Side-chain swaps in a minibinder against a Chloroflexota nucleotidyl transferase domain protein

The starting design is an 85-residue helical minibinder, and its target is a polymerase nucleotidyl transferase domain-containing protein from unclassified Chloroflexota. All structures and outcomes here are predictions from a model, and none has been checked at the bench.

Target: MKTKWPKKATPQQRAATEELLRRINAKYPGRILSTVLFGSVARGDFTPDSDIDVLVVTEKLDTDLKWDIWGVGSEVSLEFDVLFNLHVYPRALWESLRAKRKTIWRNVEQDGVELTLKPVPA

Starting design: NKEEKKRESGIEELIYIMILFNKVKQNPDTSLEEKKKELINLIDSVDELIEAMKDDKKFVRFLKRLKKRIKKRLKEVEKEIKEEQ

Binder helix 1 lies along the target helix running from W67 to L78 and reaches a strand at target N85 and L86. Binder helix 3 sets F62 against target S77, L78 and L83, and pairs basic side chains with the target's loop aspartates D49, D51 and D81. Every swap is in the binder, and each mutant is compared with the parent, the best design so far.

The first mutant combines L14→A, Y16→N, L20→M and N22→F. In the parent, L14 rests on target L78 and N22 on target W70, while Y16 and L20 graze target W67. Predicted binding is weaker. The binder adopts a different pose, with A14 at target W70 and F22 against target S77, D81, V82 and L83. The bulky new ring may favor this rearrangement, but the swaps cannot be judged separately.

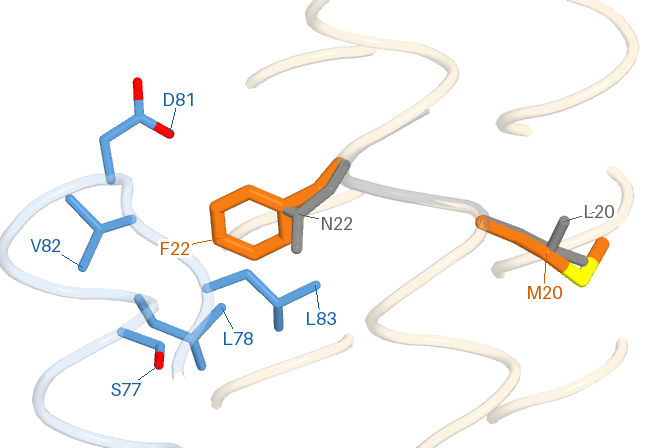
N22→F and L20→M near target S77, L78 and D81 to L83, with the old binder overlaid on the new pose, old side chains gray, new ones orange and target residues blue. Dashes in these pictures mark polar contacts in a single prediction; the description keeps to bonds found in a majority of the models.

Next come M18→Q, I19→L, K25→Y and F62→Q. M18 touches target S74, I19 covers target W67, W70 and G71, K25 hydrogen-bonds to target N85, and F62 sits in its patch by target L78. This mutant is expected to be a much weaker binder. Both glutamines form hydrogen bonds, as does binder R69, but L19 loses target G71 and Q62 loses target L83. The polar gains probably fail to repay the lost nonpolar contact.

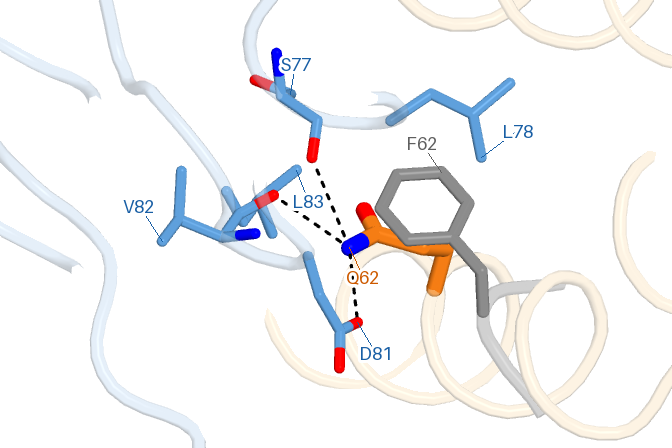
F62→Q beside target S77, L78, D81, V82 and L83.

N22→Q lengthens by one carbon an amide that leans on target W70. Predicted binding is stronger, and this mutant becomes the parent. Q22 keeps the tryptophan contact and hydrogen-bonds to the backbone of target F84 and L86. The extra reach apparently lets the amide pair with the exposed edge of the target strand.

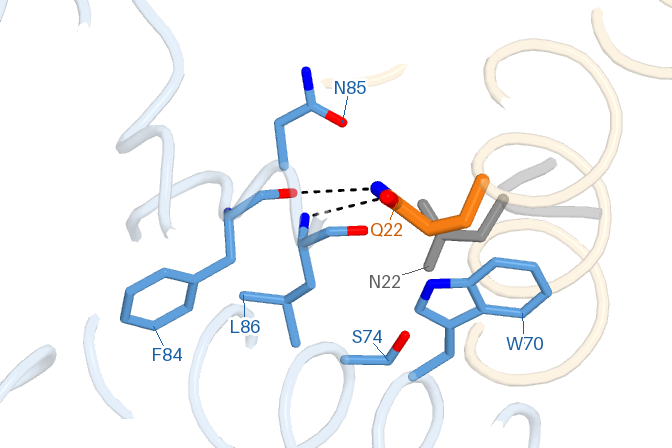
N22→Q with target W70, S74 and F84 to L86.

L14→I, I15→H, K25→R and F62→H are tried together. The old residues meet target L78, target S74 and E75, target N85, and the patch around target L83, respectively. Predicted binding is about the same, so the parent stays. H15 hydrogen-bonds to target S74, R25 forms a salt bridge with target D51, and H62 hydrogen-bonds to target D81 while keeping a ring on S77 and L78. However, H62 leaves target L83 and binder Q22 loses its bond to target F84, so gains and losses may cancel.

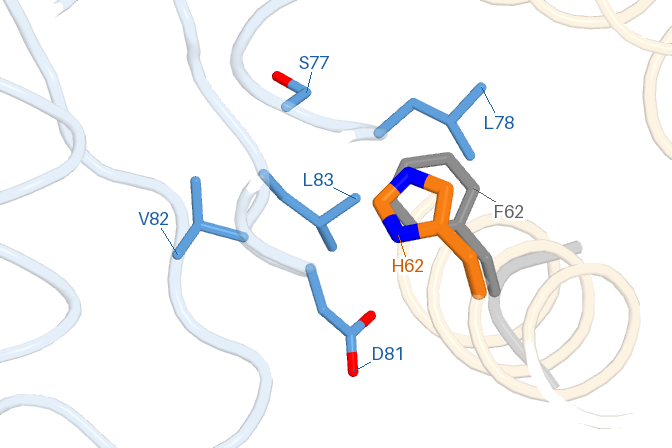
F62→H near target S77, L78, D81 and L83.

Another mutant carries Y16→F, I19→L, F62→M and K68→Q. Y16 and I19 both touch target W67, F62 spans target S77, L78, D81 and L83, and K68 pairs with target D49. Much weaker binding is predicted. L19 keeps only target W67, M62 keeps only target L78 and L83, and Q68 has no lasting partner. Binder Q22 also lets go of target L86, suggesting that the interface loosens broadly.

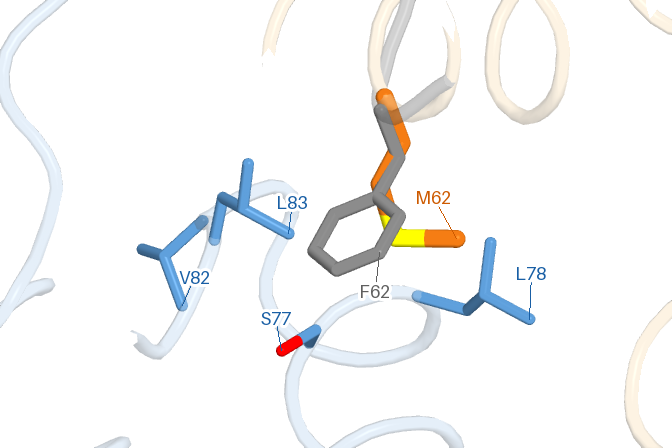
F62→M near target S77, L78, V82 and L83, with the old binder overlaid on the new pose.

Q26→N shortens a residue that lies against target W70 and hydrogen-bonds to the backbone of target L86. The result is expected to be a weaker binder. N26 retains the hydrogen bond but misses the tryptophan, and binder F59 slips off target L78. Glutamine's length seems necessary to serve both strand and ring.

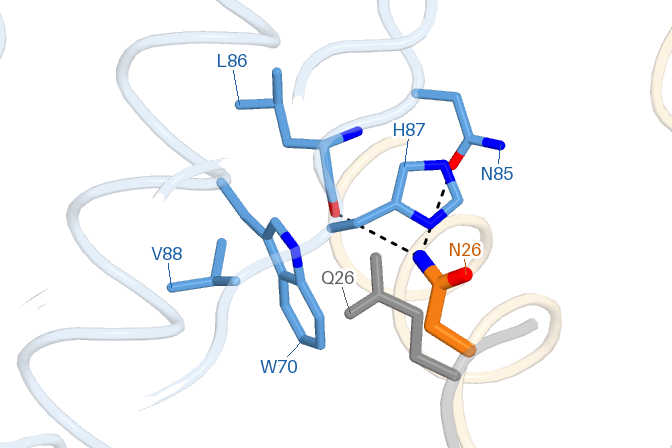
Q26→N with target W70 and N85 to V88.

Y16→L, K23→H, K68→Y and R69→Q alter contacts with target W67 and W70 and the salt bridges to target D49 and D51, respectively. Predicted binding hardly moves, and the swaps are not kept. L16 loses contact, H23 touches both target tryptophans, Y68 rests on target D49, and Q69 hydrogen-bonds to that residue's backbone. These two salt bridges appear replaceable when other contacts stand in.

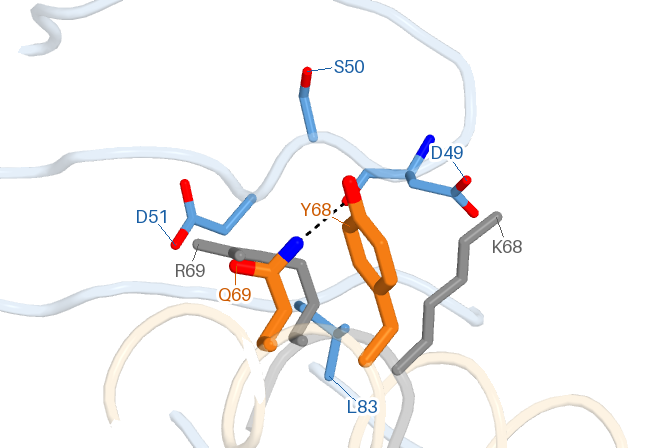
R69→Q and K68→Y beside target D49, S50, D51 and L83.

K68→H, on its own, replaces the lysine paired with target D49. The expected binding strength is essentially unchanged, and the parent stays. H68 lies against the aspartate and hydrogen-bonds to it, which seems to serve as well as the charge pair.

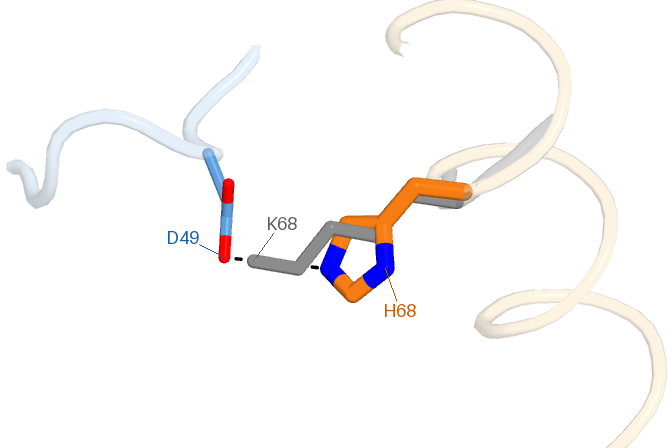
K68→H next to target D49.

The following mutant has K25→H, Q26→E, R65→Y and L66→V. K25 and Q26 bond to the target strand, R65 bonds to the backbone of target P48 and D81 and pairs with D81's charge, and L66 brushes target L83. Predicted binding is far weaker. H25 loses its partner, E26 trades the strand for a salt bridge with target K66, and Y65 simply rests on target V82 and L83. Glutamate cannot donate a hydrogen bond as glutamine does, and tyrosine lacks arginine's charge, so lost polar anchoring is a plausible cause.

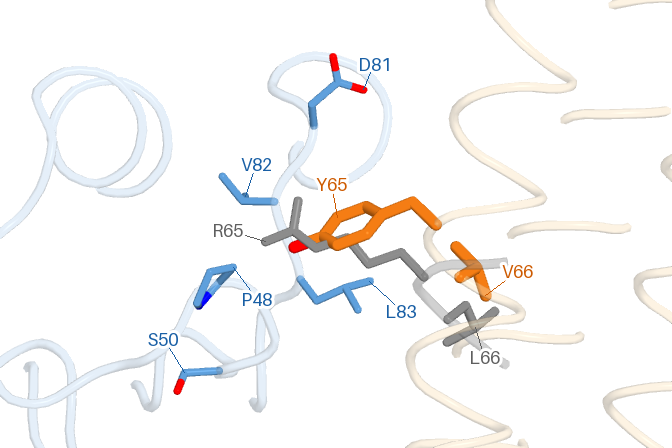
R65→Y and L66→V near target P48, S50 and D81 to L83.

E38→Q changes a helix 2 residue with no persistent target contact. The model predicts similar binding, and the swap is dropped. Q38 also stays clear of the target, so its charge probably matters little to the interface.

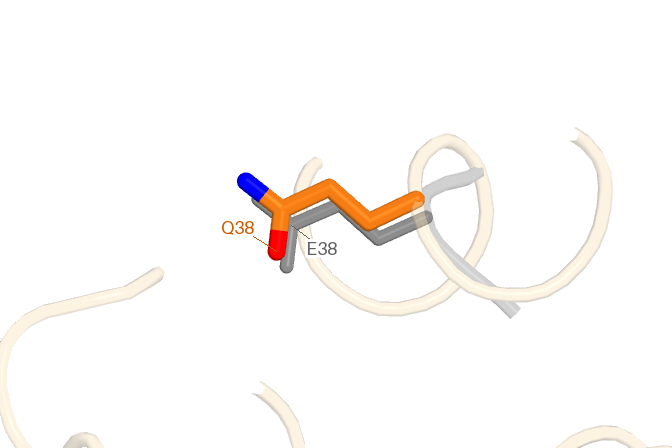
E38→Q, with no target residue close enough to draw.

L14→M, Y16→I, K25→E and F62→V change residues touching target L78, W67, N85 and the patch around L83, respectively. This is expected to be a weaker binder. The pose shifts, moving binder I15 from target S74 and E75 to the target tryptophans. E25 has no steady partner, and V62 reaches only target S77 and L78. Valine may be too small to hold helix 3 in place, though the other swaps could contribute.

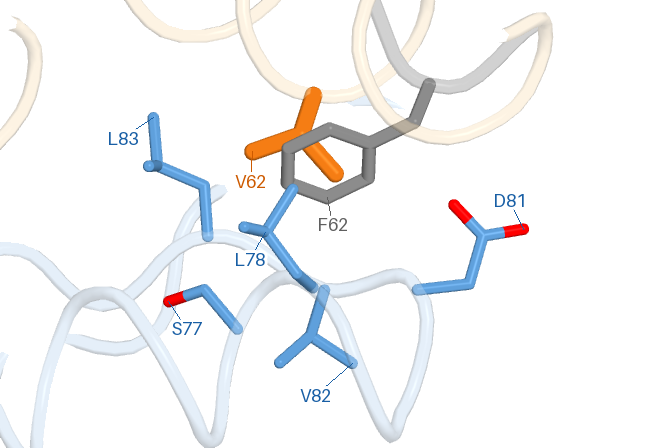
F62→V near target S77, L78, D81 and L83.

F62→E alone puts an acid in place of the ring lying across target S77, L78, D81 and L83. Predicted binding becomes much weaker. E62 loses those contacts and sits near the like charge of target D81, while binder I11 and F59 leave target L78. Repulsion and the loss of nonpolar surface probably act together.

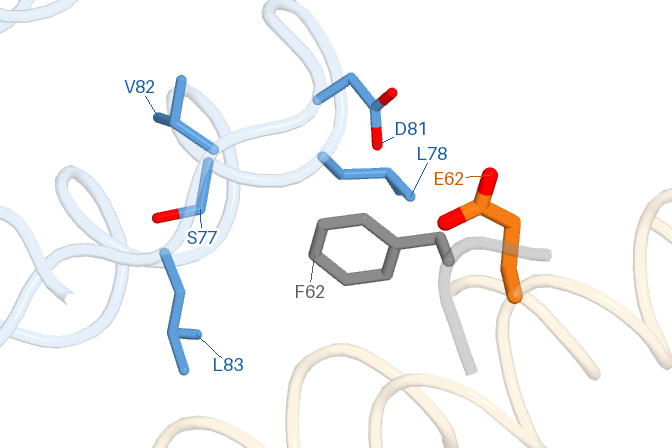
F62→E near target D81, with S77, L78, V82 and L83.

Q22→V, Q26→I, F62→L and R69→L replace both strand-binding glutamines, the ring by target L83 and the partner of target D51. A much weaker binder is expected. V22 still touches target W70, I26 only skims target H87 and Y89, L62 keeps most of the ring's neighbors, and L69 lies against target D51. Aliphatic side chains cannot hydrogen-bond to the strand, which may explain why helix 1 also loses contacts with target S74, E75 and L78.

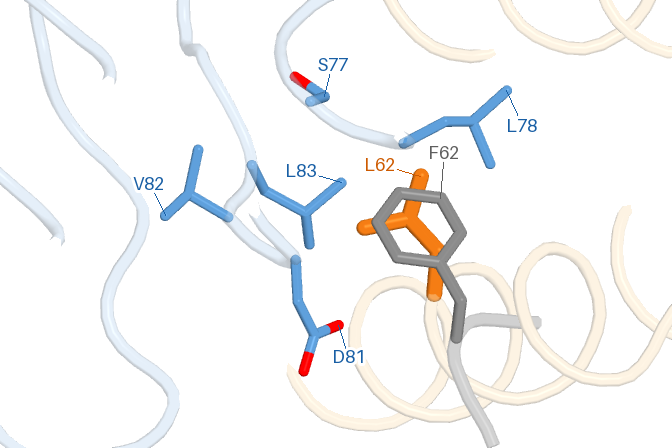
F62→L beside target S77, L78, D81 and L83.

I11→Q, K23→H, R65→K and R69→Q involve residues that contact target L78, W70, D81 and D51, respectively. Predicted binding is stronger, making this the new parent. Q11 and H23 keep their predecessors' partners. K65 preserves the salt bridge and backbone bond to target D81, and Q69 exchanges the bridge to target D51 for a backbone bond to target D49. The contacts do not clearly explain the gain. K23→H and R69→Q also appeared in a neutral mutant, and no swap can be credited alone.

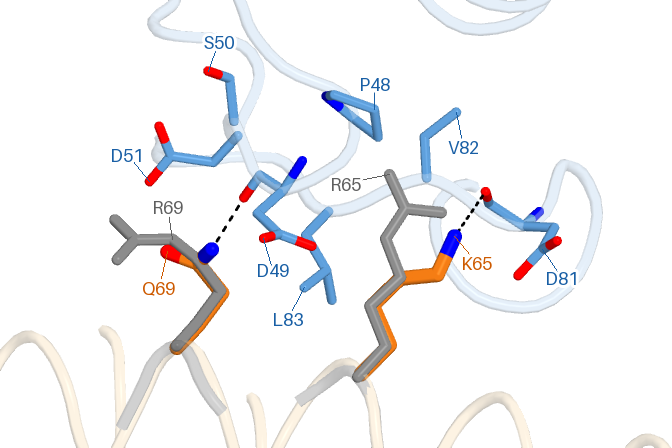
R65→K and R69→Q among target P48 to D51 and D81 to L83.

L14→V, M18→T, L20→K and K65→Y follow. L14 touches target L78, M18 touches target S74, L20 is barely within reach of target W67, and K65 grips target D81. Binding is predicted to be far weaker. V14 keeps its contact, T18 hydrogen-bonds to target S74, K20 has no partner, and binder Q26 leaves target W70. Y65 again rests on target V82 and L83 without bonding to D81, a shared loss that may help explain both Y65 mutants.

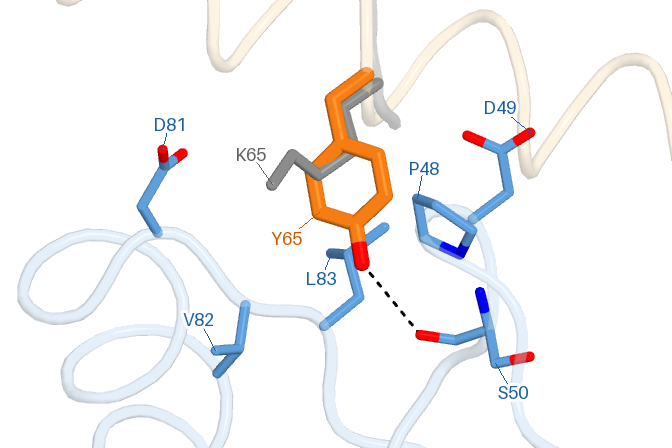
K65→Y near target P48 to S50 and D81 to L83.

F62→W enlarges the ring on target S77, L78, D81 and L83. This mutant is expected to be a much weaker binder. W62 keeps all those neighbors and adds a hydrogen bond to target D81, so the contacts do not account for the result. The larger ring may simply fit poorly.

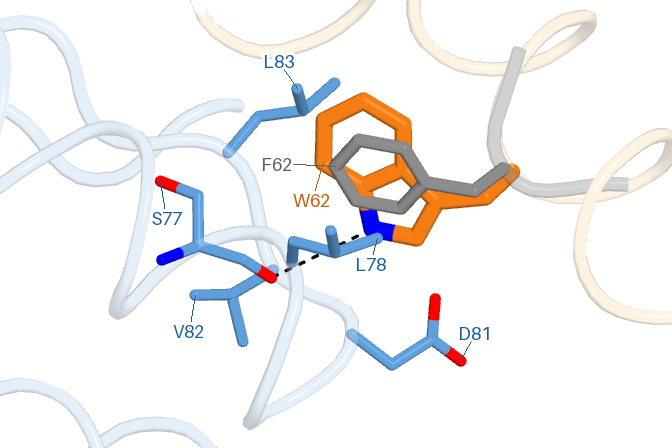
F62→W against target S77, L78, D81 and L83.

L20→W, Q22→I, Q26→V and K68→H replace a marginal contact with target W67, the glutamines bonded to target F84, L86 and V88, and the partner of target D49. Predicted binding is much weaker. W20 meets target W67, I22 meets target W70, V26 meets target H87, and H68 hydrogen-bonds to target D49. Since K68→H was neutral in an earlier parent, the vanished strand hydrogen bonds are the likelier cause.

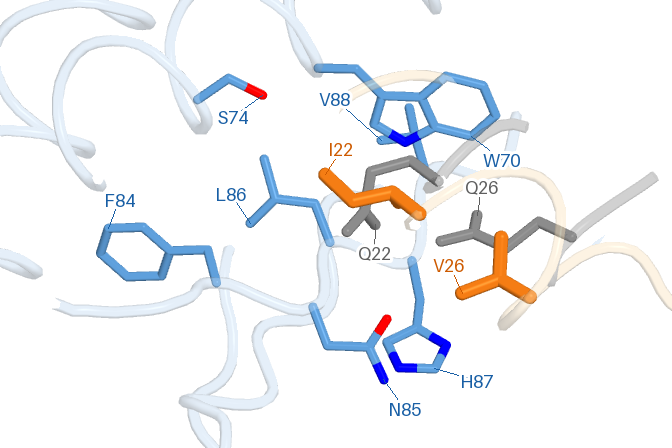
Q22→I and Q26→V with target W70, S74 and F84 to V88.

The best design overall carries I11→Q, N22→Q, K23→H, R65→K and R69→Q. It has a confidently modelled interface and is expected to be a stronger binder than the starting design.

Final design: NKEEKKRESGQEELIYIMILFQHVKQNPDTSLEEKKKELINLIDSVDELIEAMKDDKKFVRFLKKLKKQIKKRLKEVEKEIKEEQ

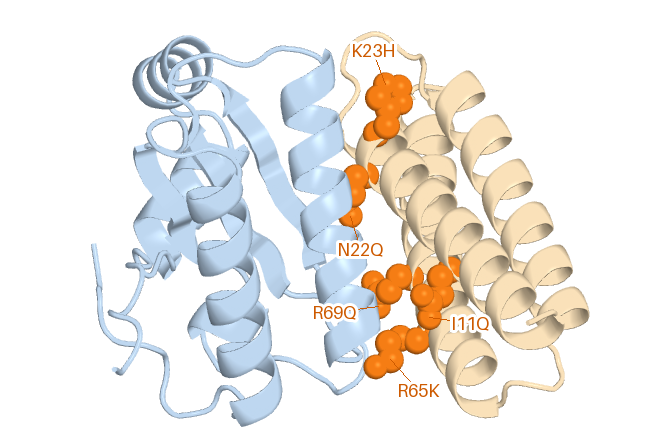
The final complex, with the target pale blue, the binder pale orange and side chains that differ from the start as orange spheres.

For this target, the predictions favor glutamines at binder positions 22 and 26, long enough to lie on target W70 while hydrogen-bonding to the backbone of the nearby strand. They favor phenylalanine at binder position 62, across target S77, L78, D81 and L83, with histidine tolerated in one combination. A basic residue at binder position 65 suits target D81. Binder L14, I15, M18 and I19 supply nonpolar cover for the target helix and K25 bonds to target N85, though none was varied alone. Binder positions 68 and 69 accept uncharged groups that still contact the target's D49 loop.

The predictions argue against asparagine at binder position 22 or 26 and against an acid or tryptophan at 62. With less certainty, because the swaps came in groups, they also disfavor nonpolar residues at 22 and 26, non-aromatic residues at 62, leucine at 19 and tyrosine at 65.